Mutating a minibinder against Protein HRI1

The target is Protein HRI1 from Zygosaccharomyces rouxii.

Target sequence: MPQLLKRLAFQVGSVPNERTTTFTSISNDGHHISLRPLVNLNSTSEEEFPFEWVFAGLNTGVRVVPISEGVVEQDFNFWLDTNCYLNLPNTHRGEVKTIWTQWDSGSVAENGEVFPNGPDNPGVPFFELWHPLDPNRVEQVLLNDPLTTAEATKARSIVFKVREGQGYDGLVIVTGRWAQGFLSKQGDATVDGLNFLRTIELEDGSREALVLYGSDAEKFPQEYLGYESGAHVEVHGLKWDVIESN

Starting binder sequence: MSRREEEREVLRELLDFIIESAEENPNPDRTPEQLEETKEDLEHLMKDYGFPDEALEKFRRAISS

Predicted starting complex, target first:
Amino acid sequence: MPQLLKRLAFQVGSVPNERTTTFTSISNDGHHISLRPLVNLNSTSEEEFPFEWVFAGLNTGVRVVPISEGVVEQDFNFWLDTNCYLNLPNTHRGEVKTIWTQWDSGSVAENGEVFPNGPDNPGVPFFELWHPLDPNRVEQVLLNDPLTTAEATKARSIVFKVREGQGYDGLVIVTGRWAQGFLSKQGDATVDGLNFLRTIELEDGSREALVLYGSDAEKFPQEYLGYESGAHVEVHGLKWDVIESN
Amino acid sequence: MSRREEEREVLRELLDFIIESAEENPNPDRTPEQLEETKEDLEHLMKDYGFPDEALEKFRRAISS
């Protein structure tokens, strides 16, 4: 089932620290984008890069290890990761192991460690609470039960991936009315090479951008319907392959 | 303790930390809109887990002030 997860809470060391409107898109095949835009900008550096963190990956970049009923360990190896791309210090904490616990409410609790003082110092536990949104609504509507409802099965799940050999890496995931995108220019390694997208299809069929960041953001596909897996599009000179369409 | 009771206790602890944080440090990093979204989202879960109205009111007061 495709999912649109909203982060409802974020704690580091029992200190609440949610500063973002974070959505994670997960396609039916397991491809994913987590876009974490800051709500208030507190510095020039945040004005230049107004995100806590953005990452994206294919389904092959996540290893899931069942622990017990409704509880899994997840090991991540993100394909596209702003911490790596920008060479940020203290962001690569070695193997990242997280524990994910499914709640009866439909929420998913994530527990792990962050290393704000680097990997050679003690980690600090973190807690994140996620909840699925109805991907077919313009409003942010929390689903009342686990993502097995008939309405969740009706959501579009479409994935565009930048074709190799063009000097860019990119992924767009469409989940119902919502789309999120990550596009980076290979070899740039600065904020100028990064581009992000969050859009919503309104009731009248038009599409509104809630996040549109970067000088190459015009290269994102923004027309998604009518494509089958194996199709392709070109947007402002950049070729995208449709790798999933449901 | 049942799984649902354990989840409720985790949610209660989270709410206690949020209330304590709001009382100690009014954080300028959060907008009134974000505070309202947080209130609505967490109230949805509080109602699902059967928290009493007085707990909801206490939370509303702390996060809105």

Every structure and binding outcome here comes from computation, and none from measurement.

How does a mutant with R4K, D48E and Y49E compare with the starting binder, the initial reference?

Prediction: Predicted affinity falls sharply, and the reference stays. In the reference, binder Tyr49 lies against target Trp103 and hydrogen-bonds to target Ser105, while binder Arg4 and Asp48 only graze the surface. Trading that aromatic ring for a charge is a plausible cause, but the mutations come together and the mutant cannot be placed reliably.

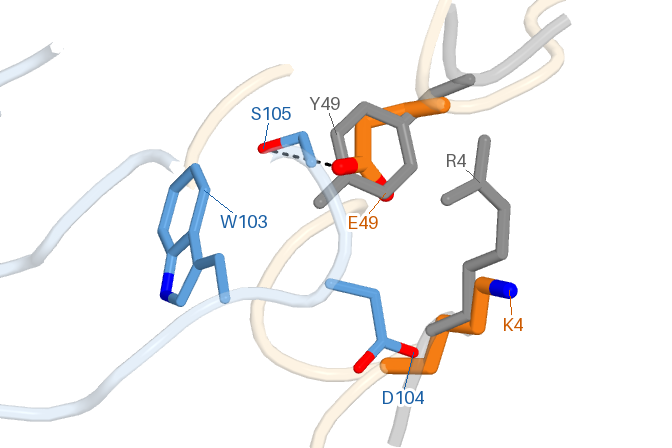
Y49E and R4K beside target Trp103, Asp104 and Ser105, with old side chains gray, new ones orange and target residues blue. Each close-up shows one of several predicted models, with close polar atoms joined by dashes; some don't hold up in repeat predictions, and the text doesn't count them.

What follows from combining V10Q, Q34K and H44F?

Prediction: The modelled interface improves, and this mutant becomes the reference. On the binder's second helix, Lys34 keeps the contact with target Val39 and adds a hydrogen bond to the backbone of target Thr20. Phe44 gives up histidine's hydrogen bond to target Asn144 but rests against target His131, Leu142 and Asn144. On the first helix, Gln10 keeps target Trp103 and loses Phe127. Lysine's reach and the nonpolar ring may both help, though neither is tested alone.

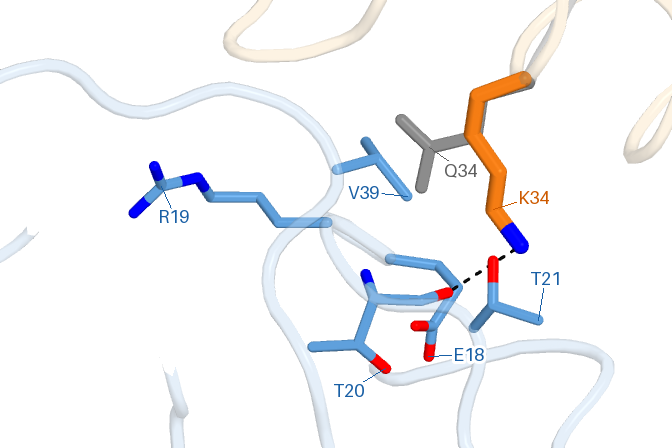
Q34K near target Glu18, Arg19, Thr20, Thr21 and Val39.

What is the effect of E7W together with R30L?

Prediction: This mutant is predicted to bind more weakly and is set aside. Binder Trp7 spreads over target Thr101, Trp103 and Asp104, but lacks the hydrogen bond that Glu7 makes to the Asp104 backbone. In the binder's loop, Leu30 meets target Arg19, where Arg30 makes only glancing contacts nearby. More touching surface does not guarantee a better model, and the contacts do not show which mutation is responsible.

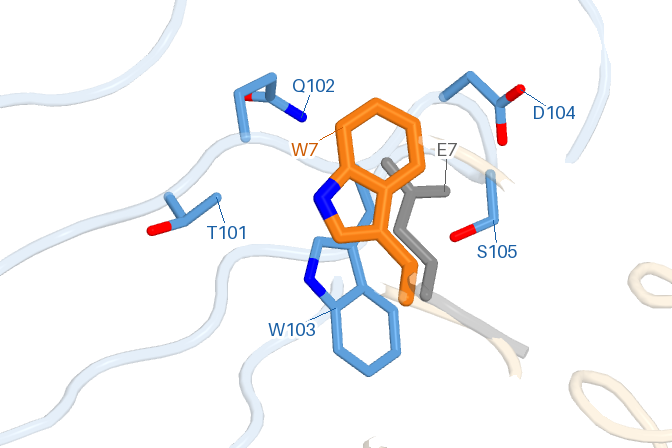
E7W alongside target Thr101, Trp103 and Asp104.

How does the binder respond to N27D and D48E?

Prediction: The pair is predicted to destabilize the complex, so neither is kept. Binder position 27, in the loop, has no steady partner as either residue. On the second helix, Asp48 touches target Ser105, whereas the longer Glu48 hydrogen-bonds to target Asn144. Elsewhere, binder Asp29 loses its hydrogen bond to target Asn42, and binder Asp41 leaves target Leu142. These losses may outweigh the new bond.

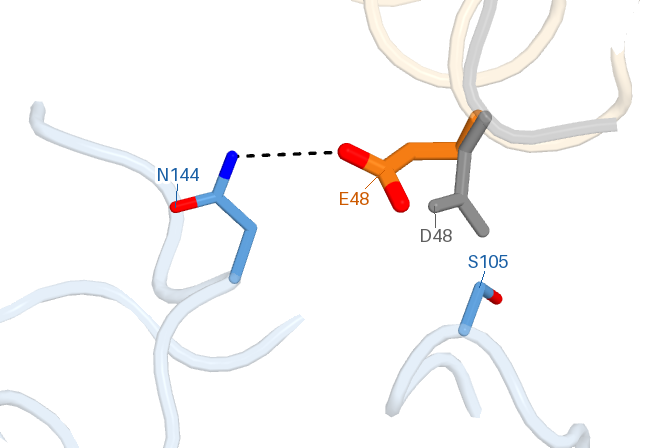
D48E with target Ser105 and Asn144.

What happens with F17R and S21E on the binder's first helix?

Prediction: Predicted affinity is slightly higher, and both mutations join the reference. Binder Arg17 touches target Gln11, Ser14 and Pro16, just as phenylalanine does, and Glu21 takes over serine's contact with target Pro16. Long charged side chains can lie against a surface while their tips stay in water, which may suit this patch. The unchanged contacts do not explain the small gain.

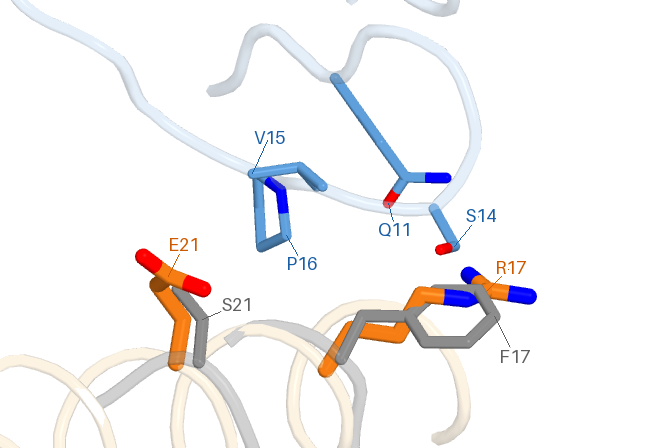
F17R and S21E facing target Gln11, Ser14, Val15 and Pro16.

What does E37S do on the second helix?

Prediction: Predicted affinity is about the same, and the reference keeps Glu37. That glutamate forms a salt bridge with target Lys6. Binder Ser37 instead makes a backbone hydrogen bond to Lys6 and a hydrogen bond to target Thr21. Meanwhile, target Arg19 switches its salt bridge from binder Asp29 to binder Glu33. One set of polar contacts appears to substitute for another.

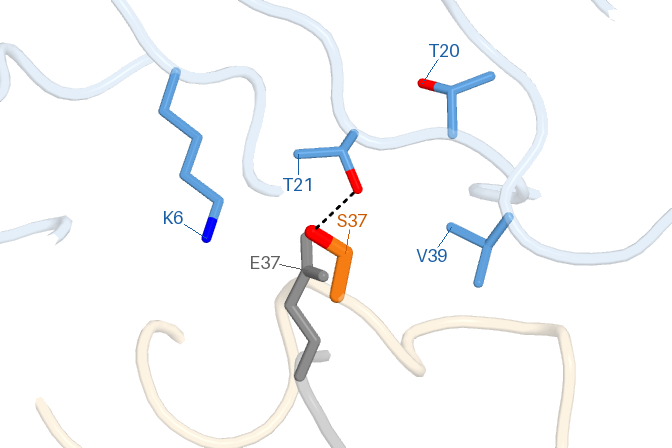
E37S near target Lys6 and Thr21, with the old binder laid onto the new pose.

How does R3K, near the binder's amino terminus, fare?

Prediction: The modelled interface holds steady, and the mutation is not adopted. Binder Arg3 only brushes target Glu69, while Lys3 forms a salt bridge with target Asp104 and a hydrogen bond to the backbone of target Gln102. Polar bonds near a helix end often compete with water, which could be why these bring no clear benefit.

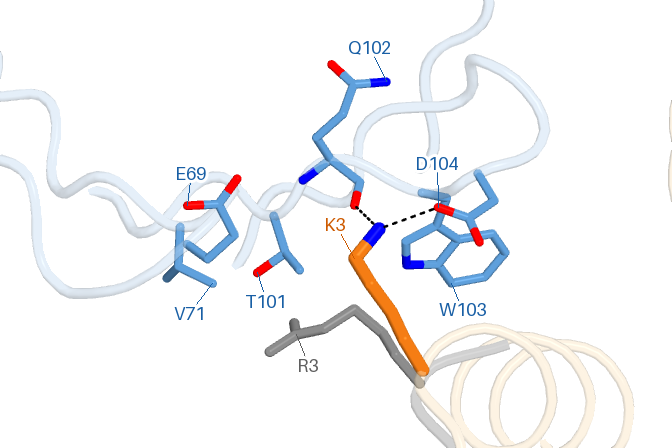
R3K among target Glu69, Gln102 and Asp104.

What comes of shortening a first-helix side chain with E7S?

Prediction: Predicted affinity hardly moves, so Glu7 remains. Binder Ser7 still touches target Trp103. It loses the hydrogen bond to the backbone of target Asp104, but also removes a negative charge close to that acidic side chain. The lost bond and the relieved repulsion may roughly cancel.

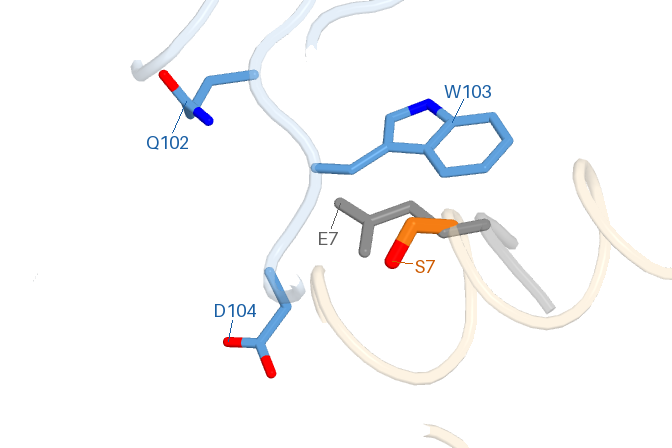
E7S next to target Gln102, Trp103 and Asp104.

How does Q10I affect the complex?

Prediction: The mutant is predicted to bind about as tightly as the reference, which stands. Binder Gln10 touches target Trp103, and Ile10 reaches target Phe127 as well, like the original valine. A branched nonpolar residue is a reasonable match for these rings, yet the extra contact brings no net gain, suggesting a tolerant position.

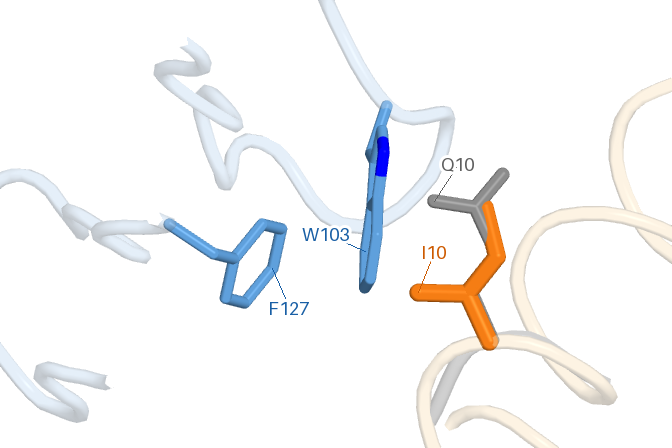
Q10I with target Trp103 and Phe127.

What results from pairing E21M with F44S?

Prediction: Predicted affinity falls, and the pair is dropped. Binder Met21 preserves the contact with target Pro16. Ser44, however, scarcely reaches target Asn144, whereas Phe44 covers target His131, Leu142 and Asn144. The salt bridge from binder Glu37 to target Lys6 also disappears. Removing the ring seems the likelier cause, although it is not isolated.

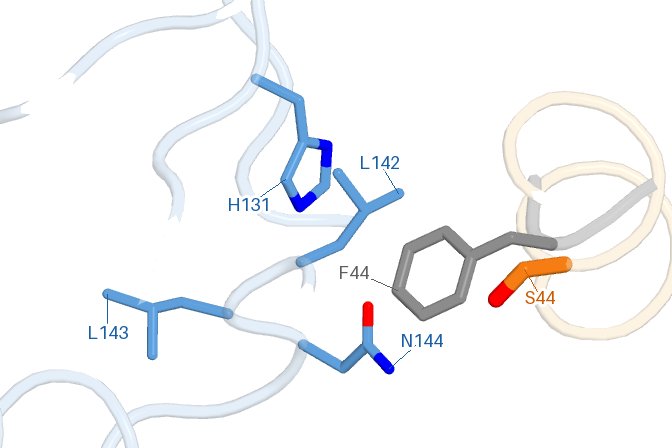
F44S opposite target His131, Leu142 and Asn144.

What do two new asparagines, T31N and D41N, bring?

Prediction: The modelled interface deteriorates, and the reference is retained. In the binder's loop, Asn31 adds a hydrogen bond to target Asn40 and a contact with target Val39. On the second helix, Asn41 still touches target Leu8 but loses aspartate's salt bridge to target Lys6 and its contact with Leu142. Binder Asp29 also loses its bonds to target Arg19 and Asn42. The missing charge pairs may cost more than Asn31 supplies.

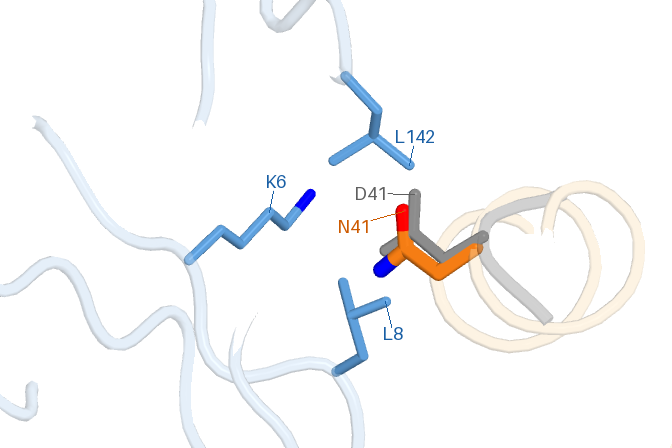
D41N beside target Lys6, Leu8 and Leu142.

How does a mutant carrying R4N, E7I and E37W compare?

Prediction: It is predicted to bind far more weakly and is discarded. In the reference, binder Arg4 skims the target, Glu7 hydrogen-bonds to the backbone of target Asp104, and Glu37 pairs with target Lys6. The mutant has no trustworthy placement, so its contacts are unknown. Since serine is tolerated at either 7 or 37, bulky nonpolar replacements or the combined changes seem a better explanation than the loss of either charge alone.

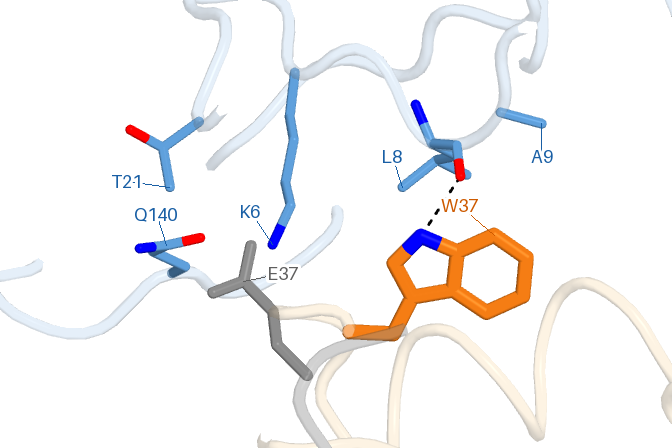
E37W near target Lys6, Leu8, Thr21 and Gln140.

What happens when L14W, T31R and L45T are made together?

Prediction: Predicted affinity is lower, and none is carried forward. Binder Trp14 keeps leucine's contacts with target Ala9 and Phe127 and adds Gln11. Arg31 loses threonine's contact with target Asn40, and Thr45 exchanges a nonpolar contact with target Leu8 for a hydrogen bond to target His131. The binder shifts, and its Asp29 loses the salt bridge to target Arg19. Changing the size of both leucines may disturb how the helices sit, but the loop mutation could also contribute.

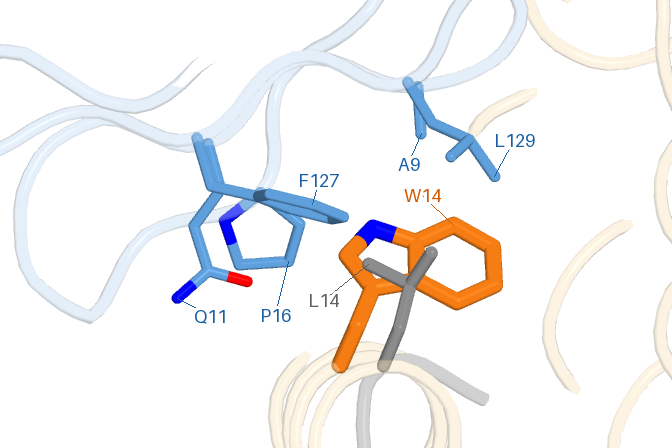
L14W among target Ala9, Gln11 and Phe127.

Where do R17L, E21L and D48Q leave the binder?

Prediction: Predicted affinity is essentially unchanged, as is the reference. Binder Leu17 retains target Ser14 and Pro16 but loses Gln11, while Leu21 touches target Val15 in addition to Pro16. Binder position 48 makes only faint contact as either residue. The patch around target Pro16 seems to accept nonpolar and charged partners alike.

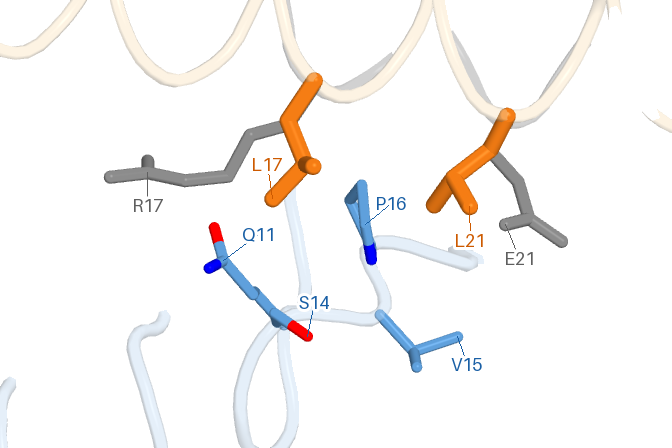
R17L and E21L alongside target Gln11, Ser14, Val15 and Pro16.

What does R30L do by itself?

Prediction: Predicted affinity rises, and this mutant becomes the reference. Binder Arg30 lies against target Glu18, whereas Leu30 settles against target Arg19. The binder's loop also gains hydrogen bonds, from the Pro28 backbone to target Asn42 and from Asp29 to target Asn17. Leucine may suit the hydrocarbon stem of target Arg19 while removing a nearby positive charge. This points to E7W as the likely liability in the earlier pairing, though the reference there is different.

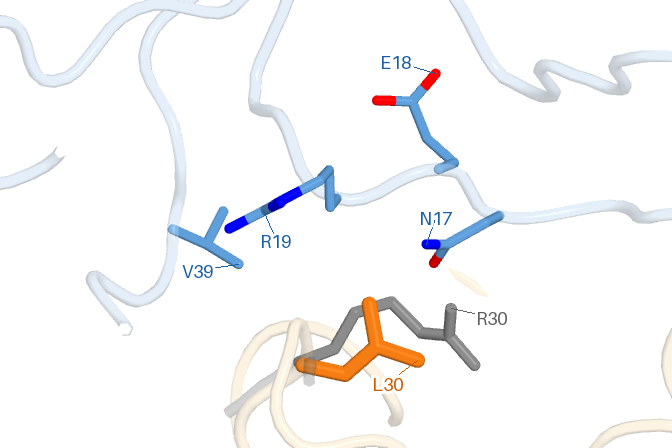
R30L with target Asn17, Glu18, Arg19 and Val39.

What is the effect of restoring three starting residues through Q10V, L30R and F44H?

Prediction: The reversions are predicted to destabilize the complex slightly and are not kept. Binder Val10 regains target Phe127, Arg30 moves from target Arg19 to Glu18, and His44 recovers its hydrogen bond to target Asn144 but loses target His131. Hydrogen bonds from binder Asn27 and Pro28 to the target vanish too. This fits a role for Leu30 in seating the loop, with regained contacts perhaps softening the loss.

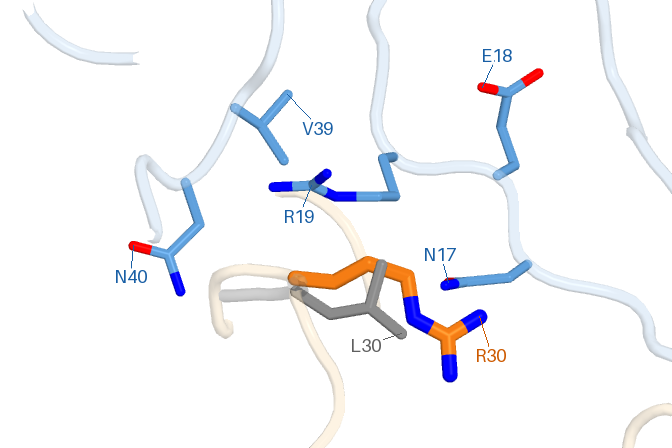
L30R near target Asn17, Glu18, Arg19 and Asn40.

How do P28Q and K34F behave in combination?

Prediction: The modelled interface deteriorates slightly, and the reference stays. Binder Pro28 makes backbone hydrogen bonds to target Asn40 and Asn42, while Gln28 finds no lasting partner. Phe34 lies across target Glu18 through Thr21 and Val39, but its ring cannot reproduce lysine's hydrogen bond to the backbone of target Thr20. Either loss could matter.

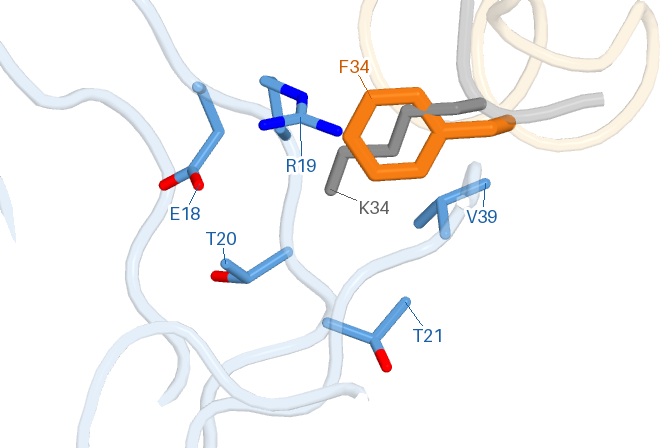
K34F beside target Glu18, Arg19, Thr20, Thr21 and Val39.

What does K34F do when Pro28 is left in place?

Prediction: Predicted affinity is lower, so Lys34 is retained. Binder Phe34 again touches a broader patch at the expense of the hydrogen bond to target Thr20. Although binder Pro28 is present, its bonds to target Asn40 and Asn42 are lost, as is the bond from binder Asn27 to target Asn17. The ring alone is enough to cause a decline, probably by removing a polar anchor and unsettling the neighbouring loop.

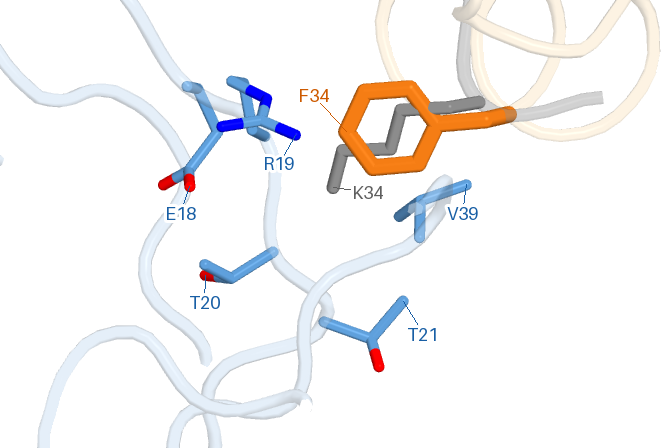
K34F as a single mutation, with target Glu18 through Thr21 and Val39.

The best design overall carries V10Q, F17R, S21E, R30L, Q34K and H44F. It is predicted to bind far more tightly than the starting binder, and its interface is modelled with confidence.

Final binder sequence: MSRREEEREQLRELLDRIIEEAEENPNPDLTPEKLEETKEDLEFLMKDYGFPDEALEKFRRAISS

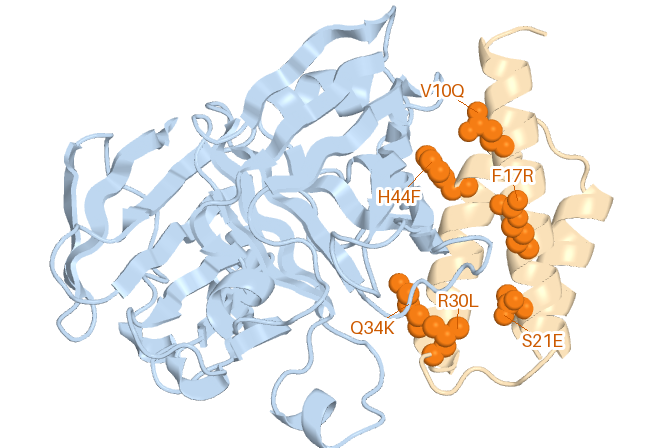
The whole final complex, with the target pale blue, the binder pale orange and side chains that differ from the start as orange spheres.

The predictions favor a binder whose loop fits closely against target Asn17 through Arg19, Asn40 and Asn42. Single mutations give the clearest evidence here: leucine is preferred to arginine at binder position 30, against target Arg19, and lysine to phenylalanine at 34, where it reaches the backbone of target Thr20. Binder Asn27, Pro28 and Asp29 supply the surrounding polar bonds.

Along the helices, the evidence comes mostly from combined mutations. It favors aromatic binder residues at 44, by target His131 and Leu142, and at 49, by target Trp103 and Ser105. It also supports an acidic residue at 41 facing target Lys6, and leucines at 14 and 45 against target Ala9 and Leu8. Binder positions 3, 10, 17 and 21 are more permissive. The predictions argue against large aromatic replacements at 7, 14, 34 and 37, most directly at 34, and against adding contact area at the cost of the loop's hydrogen bonds.